User: What surface of the target does this nanobody cover?

Reply: The target is an N-acetyltransferase from Naasia, possibly one domain of it. The binder covers a stretch of strands, neighboring loops and helices, and the C-terminal tail. The structures and outcomes here all come from computer prediction, with no binding measured.

User: These are the sequences, numbered sequentially rather than by an antibody scheme.

Target: MTDTTAHDTTAHDSTSNAAAGVPADSTVRFDADTNRYIIELGGAYAGFSQVVLRNDQVVFIHTVIDEKFEGHGLGSRLIKAALEDVRDKGKRIVAVCPFVTAYLTKHPEWASLRDRPTSELLSSLVG

Starting binder: QVQLVESGGRLVQTGGSLRLSCAASGDTSDVFYAGWFRQAPGKEREFVAAIELKYGMTYYADSVAGRFTISRDNAKNTVALQMNSLKPEDTAIYYCAAGSVSRDKPLKAYWGQGTQVTVSS

What happens with Phe32→His in CDR1 and Tyr59→Gln in CDR2?

Reply: The pair comes out far behind in the prediction, with no reliable placement on the target. Originally Phe32 rests against target Ile61 and His62, while Tyr59 touches target Leu122 and hydrogen-bonds to the Val96 backbone. Losing either ring could be responsible.

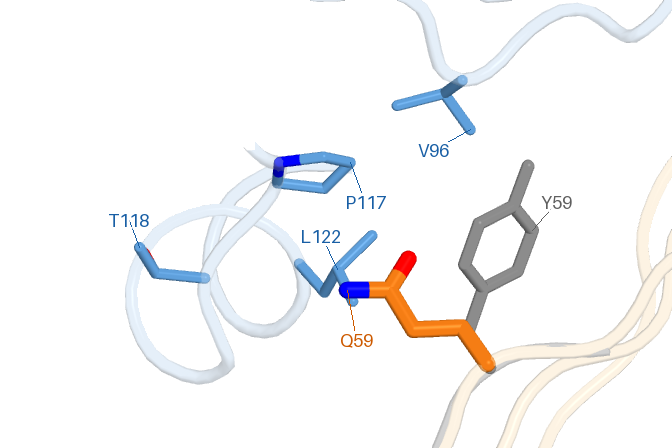
Tyr59→Gln overlaid on the earlier pose near target Val96 and Leu122, with the old side chain gray, the new orange and target residues blue. Here and below, any dashes link polar atoms that lie close in one sampled model; a bond that most other predictions lack is treated as absent in the text.

User: What about Glu52→Tyr in CDR2?

Reply: Predicted binding is improved, and this becomes the incumbent, the best design so far. Glutamate touches only target Pro98. Tyrosine also reaches Ile61, Val96 and Cys97, and hydrogen-bonds to the Ile61 backbone. A ring probably suits this nonpolar patch better than a charge.

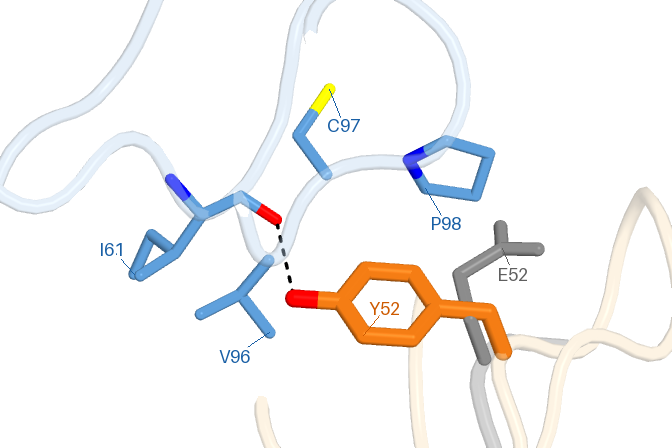
Glu52→Tyr among target Ile61, Val96, Cys97 and Pro98.

User: And Val101→Ala with Arg103→Leu, in CDR3?

Reply: Together they are expected to help, and both join Tyr52 in the incumbent. Alanine keeps target Phe48 but gives up Gln50 and His62. Leucine loses arginine's backbone hydrogen bond to target Arg36, retains Tyr45 and adds Phe48, Val64 and Asp66. Covering that largely hydrophobic surface may explain the gain, though this step cannot separate the substitutions.

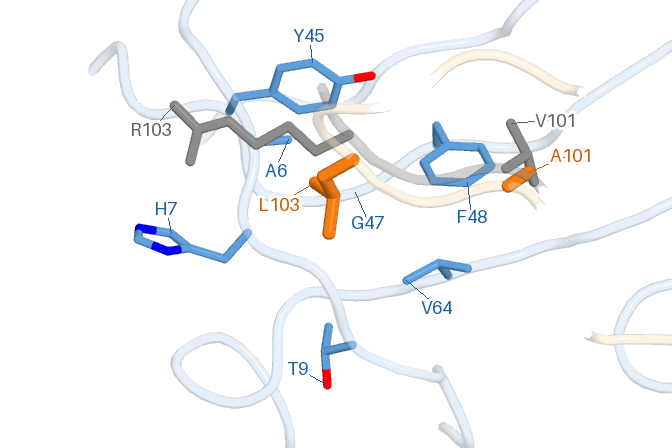
Arg103→Leu and Val101→Ala beside target Tyr45, Phe48 and Val64.

User: How do Phe32→Ser and Ala101→Leu fare?

Reply: They are predicted to be very harmful, and the binder's position becomes uncertain. Serine is probably too small to cover target Ile61 and His62 as the ring does, and leucine might crowd target Phe48.

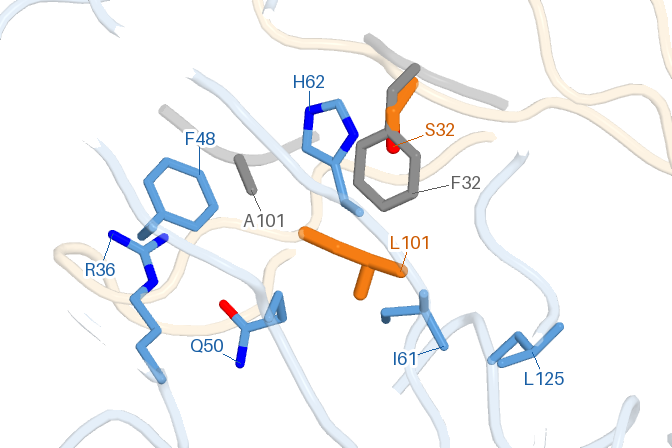
Ala101→Leu and Phe32→Ser overlaid on the earlier pose near target Phe48, Ile61 and His62.

User: What does Tyr59→Ile do alone?

Reply: Predicted binding is essentially unchanged, so the incumbent stays. Isoleucine loses the hydrogen bond and target Pro117, and only grazes Val96 and Leu122. Some contacts with the target's tail also go. Why this costs so little is unclear, but tyrosine's hydrogen bond appears dispensable.

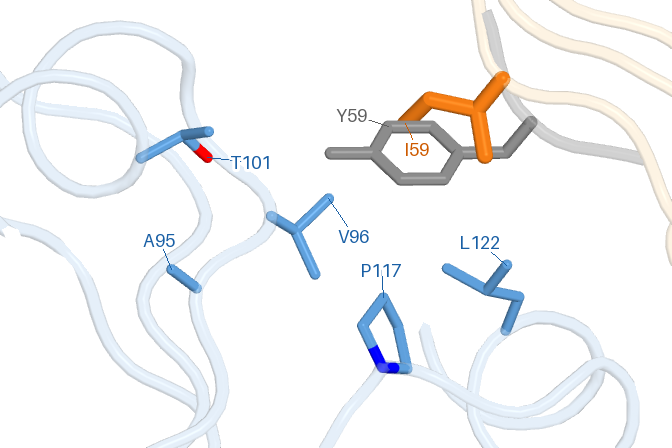
Tyr59→Ile near target Val96, Pro117 and Leu122.

User: And Tyr59→Val with Leu103→Tyr?

Reply: That variant is predicted to bind far more weakly. Valine retains only target Leu122, and binder Ala97 leaves target Val126. Tyr103 keeps leucine's partners and adds a hydrogen bond to the target Asp66 backbone. Since isoleucine is tolerated at 59, these contacts do not readily explain so large a drop.

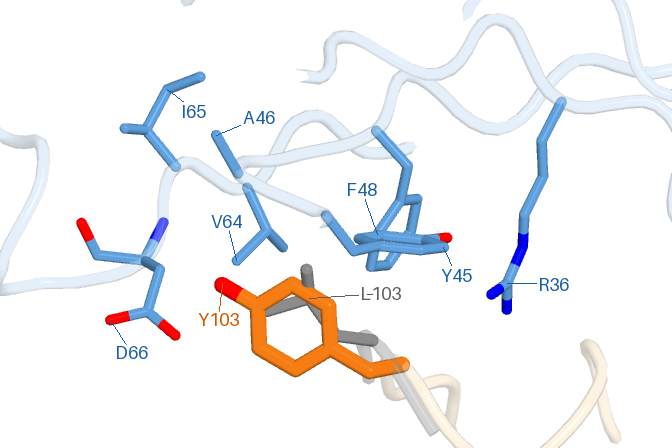
Leu103→Tyr beside target Tyr45, Phe48, Val64 and Asp66.

User: Suppose Tyr59→Gln is paired with Leu103→Asn?

Reply: This is expected to hurt badly. Glutamine merely brushes tyrosine's former partners, asparagine loses target Val64 and Asp66, and binder Phe32 slips off target Ile61. Polar amides may be poor matches for these hydrophobic surfaces.

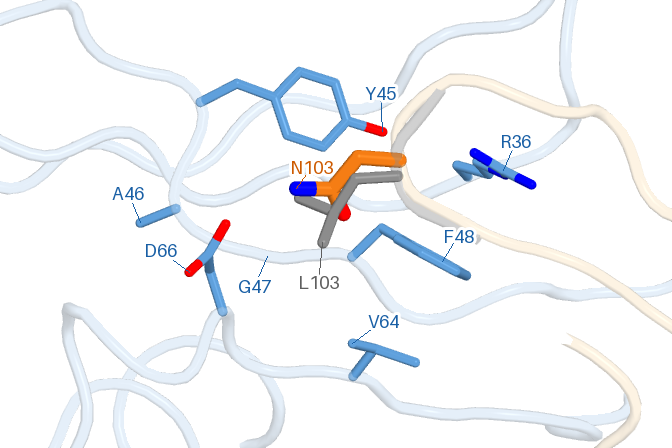
Leu103→Asn near target Tyr45, Phe48 and Val64.

User: What of Tyr52→His with Ser102→Asp in CDR3?

Reply: The design falls far behind in the prediction and has no dependable binding pose. Histidine may be too short to reproduce tyrosine's bond to target Ile61. Aspartate could disturb the loop where Ser102's backbone bonds to target Arg36.

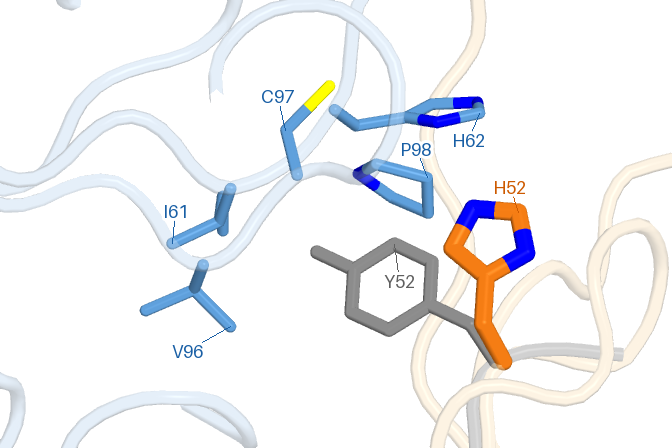
Tyr52→His overlaid on the earlier pose near target Ile61, Val96 and Pro98.

User: How about Ala101→Val and Asp104→Tyr, both in CDR3?

Reply: Predicted binding is reduced. Valine regains target His62, while Tyr104 just skims target Tyr45, where aspartate has no lasting contact. Binder Tyr52 leaves target Ile61 and Val96 and bonds to His62 instead, a shift that may outweigh the additions.

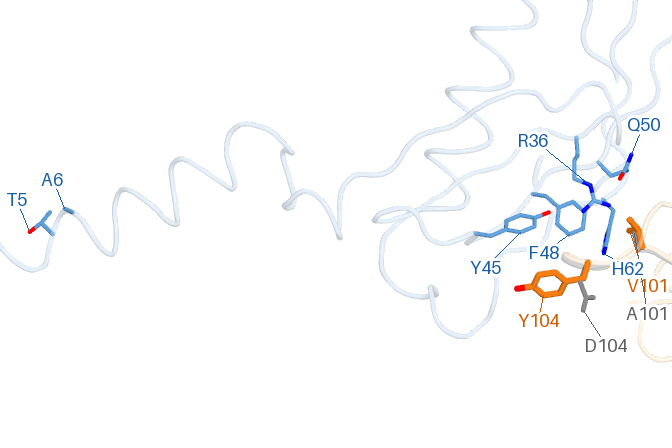
Ala101→Val and Asp104→Tyr near target Tyr45, Phe48 and His62.

User: And Tyr59→Phe with Leu103→Val?

Reply: These come out behind in the prediction. Phenylalanine lacks the hydroxyl that bonds to target Val96 and also loses Pro117. Valine no longer reaches target Val64 or Asp66. Given the tolerance of Ile59, the shorter side chain at 103 is the likelier cause.

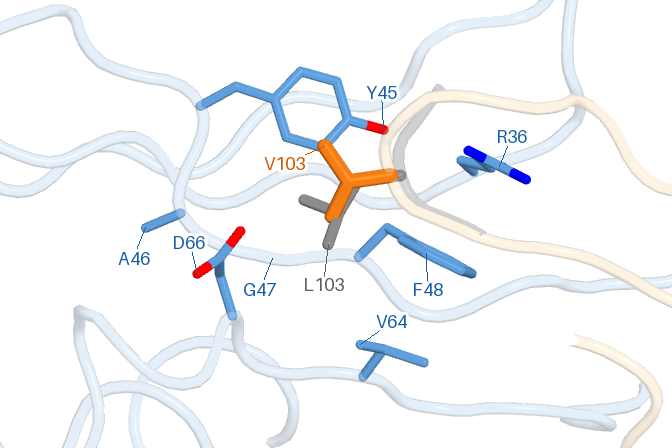
Leu103→Val near target Tyr45, Phe48 and Val64.

User: What about Tyr59→Phe with Leu103→Phe?

Reply: The combination is predicted to be harmful. Phe59 keeps tyrosine's partners without the hydrogen bond, and Phe103 extends leucine's coverage to target Ala46 and Gly47. However, binder Tyr52 again trades target Ile61 and Val96 for His62, so a broader local fit may come at a cost elsewhere.

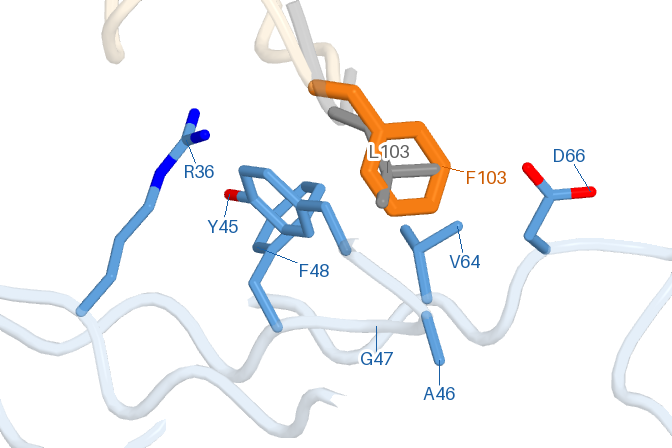
Leu103→Phe along target Tyr45, Ala46, Gly47 and Phe48.

User: What follows from Leu103→Gly and Ala109→Leu in CDR3?

Reply: The binder is predicted to bind more weakly. Glycine has no side chain to cover target Tyr45, Phe48 and Val64, while Leu109 simply meets target Val126 as alanine does. Binder Tyr33 also loses its close fit against the tail, and Phe32 leaves target Ile61.

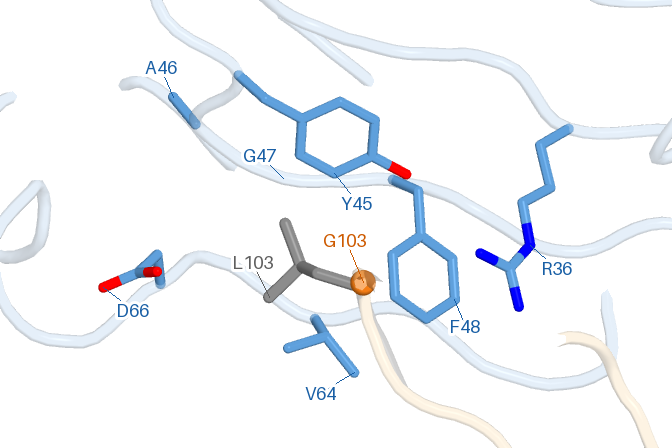
Leu103→Gly near target Arg36, Tyr45 and Phe48.

User: And Asp30→Met with Tyr33→His, in CDR1?

Reply: Predicted binding is sharply reduced. Neither residue at 30 engages the target steadily, which points toward 33. Tyrosine lies against target Leu125 and Val126 and hydrogen-bonds to their backbones, whereas histidine only touches Leu125. Binder Tyr52 also loses target Ile61 and Cys97.

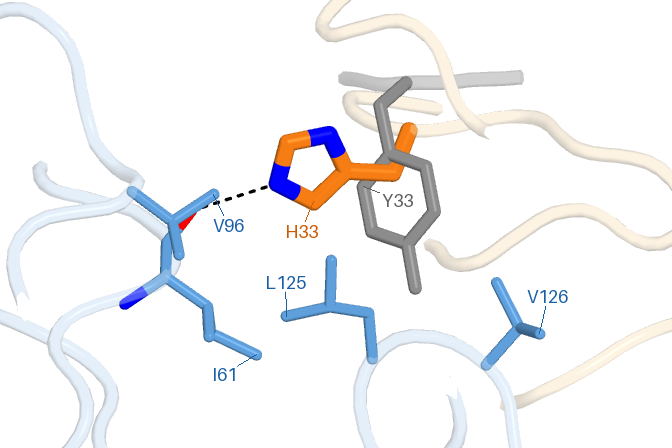
Tyr33→His beside target Leu125 and Val126.

User: What about Ser29→Asn and Phe32→Ile, also in CDR1?

Reply: They are expected to hurt considerably. Position 29 makes no lasting target contact either way. Isoleucine keeps target His62 but loses Ile61, which binder Tyr33 picks up. Hydrophobicity alone may be insufficient at 32, where the flat ring seems to matter.

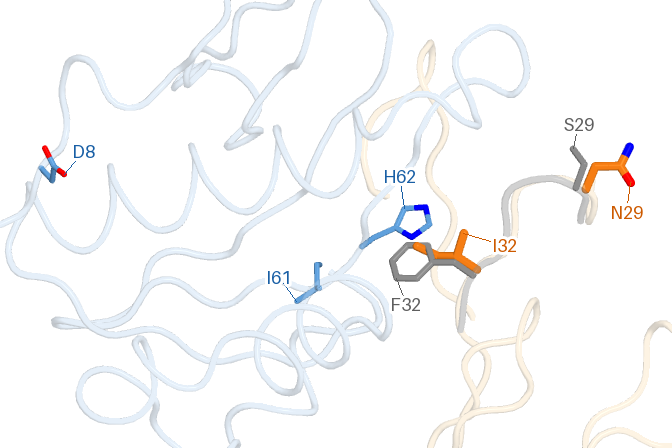
Phe32→Ile and Ser29→Asn near target Ile61 and His62.

User: And Tyr52→Glu with Ala101→Val?

Reply: These reversions come out far behind in the prediction. Glutamate is left with only target Pro98, valine regains target His62, and binder Tyr33 shifts from target Val126 to Val96. This agrees with the earlier gain from Tyr52 alone.

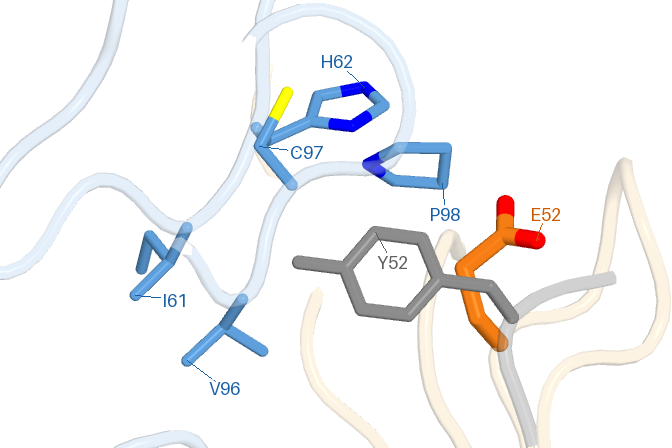
Tyr52→Glu near target Ile61, Val96, Cys97 and Pro98.

User: Which design is best overall?

Reply: The incumbent, carrying Glu52→Tyr, Val101→Ala and Arg103→Leu. It is predicted to bind far more tightly than the start, with a confidently modelled interface.

Its sequence: QVQLVESGGRLVQTGGSLRLSCAASGDTSDVFYAGWFRQAPGKEREFVAAIYLKYGMTYYADSVAGRFTISRDNAKNTVALQMNSLKPEDTAIYYCAAGSASLDKPLKAYWGQGTQVTVSS

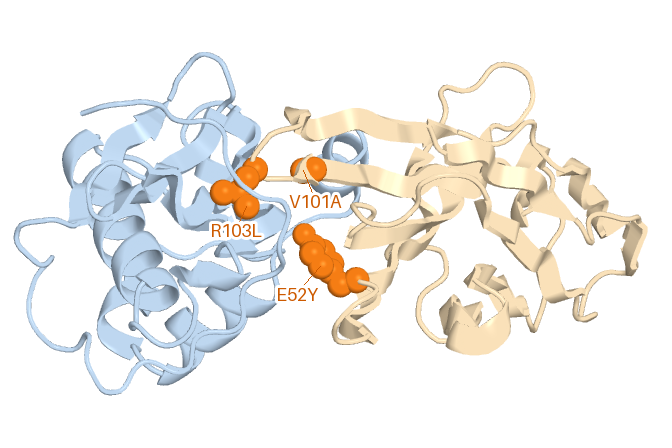
The final complex, with the target pale blue, the binder pale orange and the substituted side chains as orange spheres.

User: What does this target want from a binder?

Reply: The predictions favor tyrosine at binder position 52, spanning target Ile61 and Val96 to Pro98. Largely from paired substitutions, they also favor Phe32 against target Ile61 and His62, Tyr33 bonding to the tail, a small residue at 101, and a medium hydrophobe such as Leu103 across target Tyr45, Phe48 and Val64. Position 59 accepts tyrosine or isoleucine.

The modelled interface also has binder Phe37, Phe47 and Trp111 against the target's C-terminal region, and CDR3 backbone bonds to target Arg36. The predictions argue against giving up the rings at 32, 33 and 52, placing polar amides on the hydrophobic patches, or adding bulk in CDR3 that may pull Tyr52 away from target Ile61.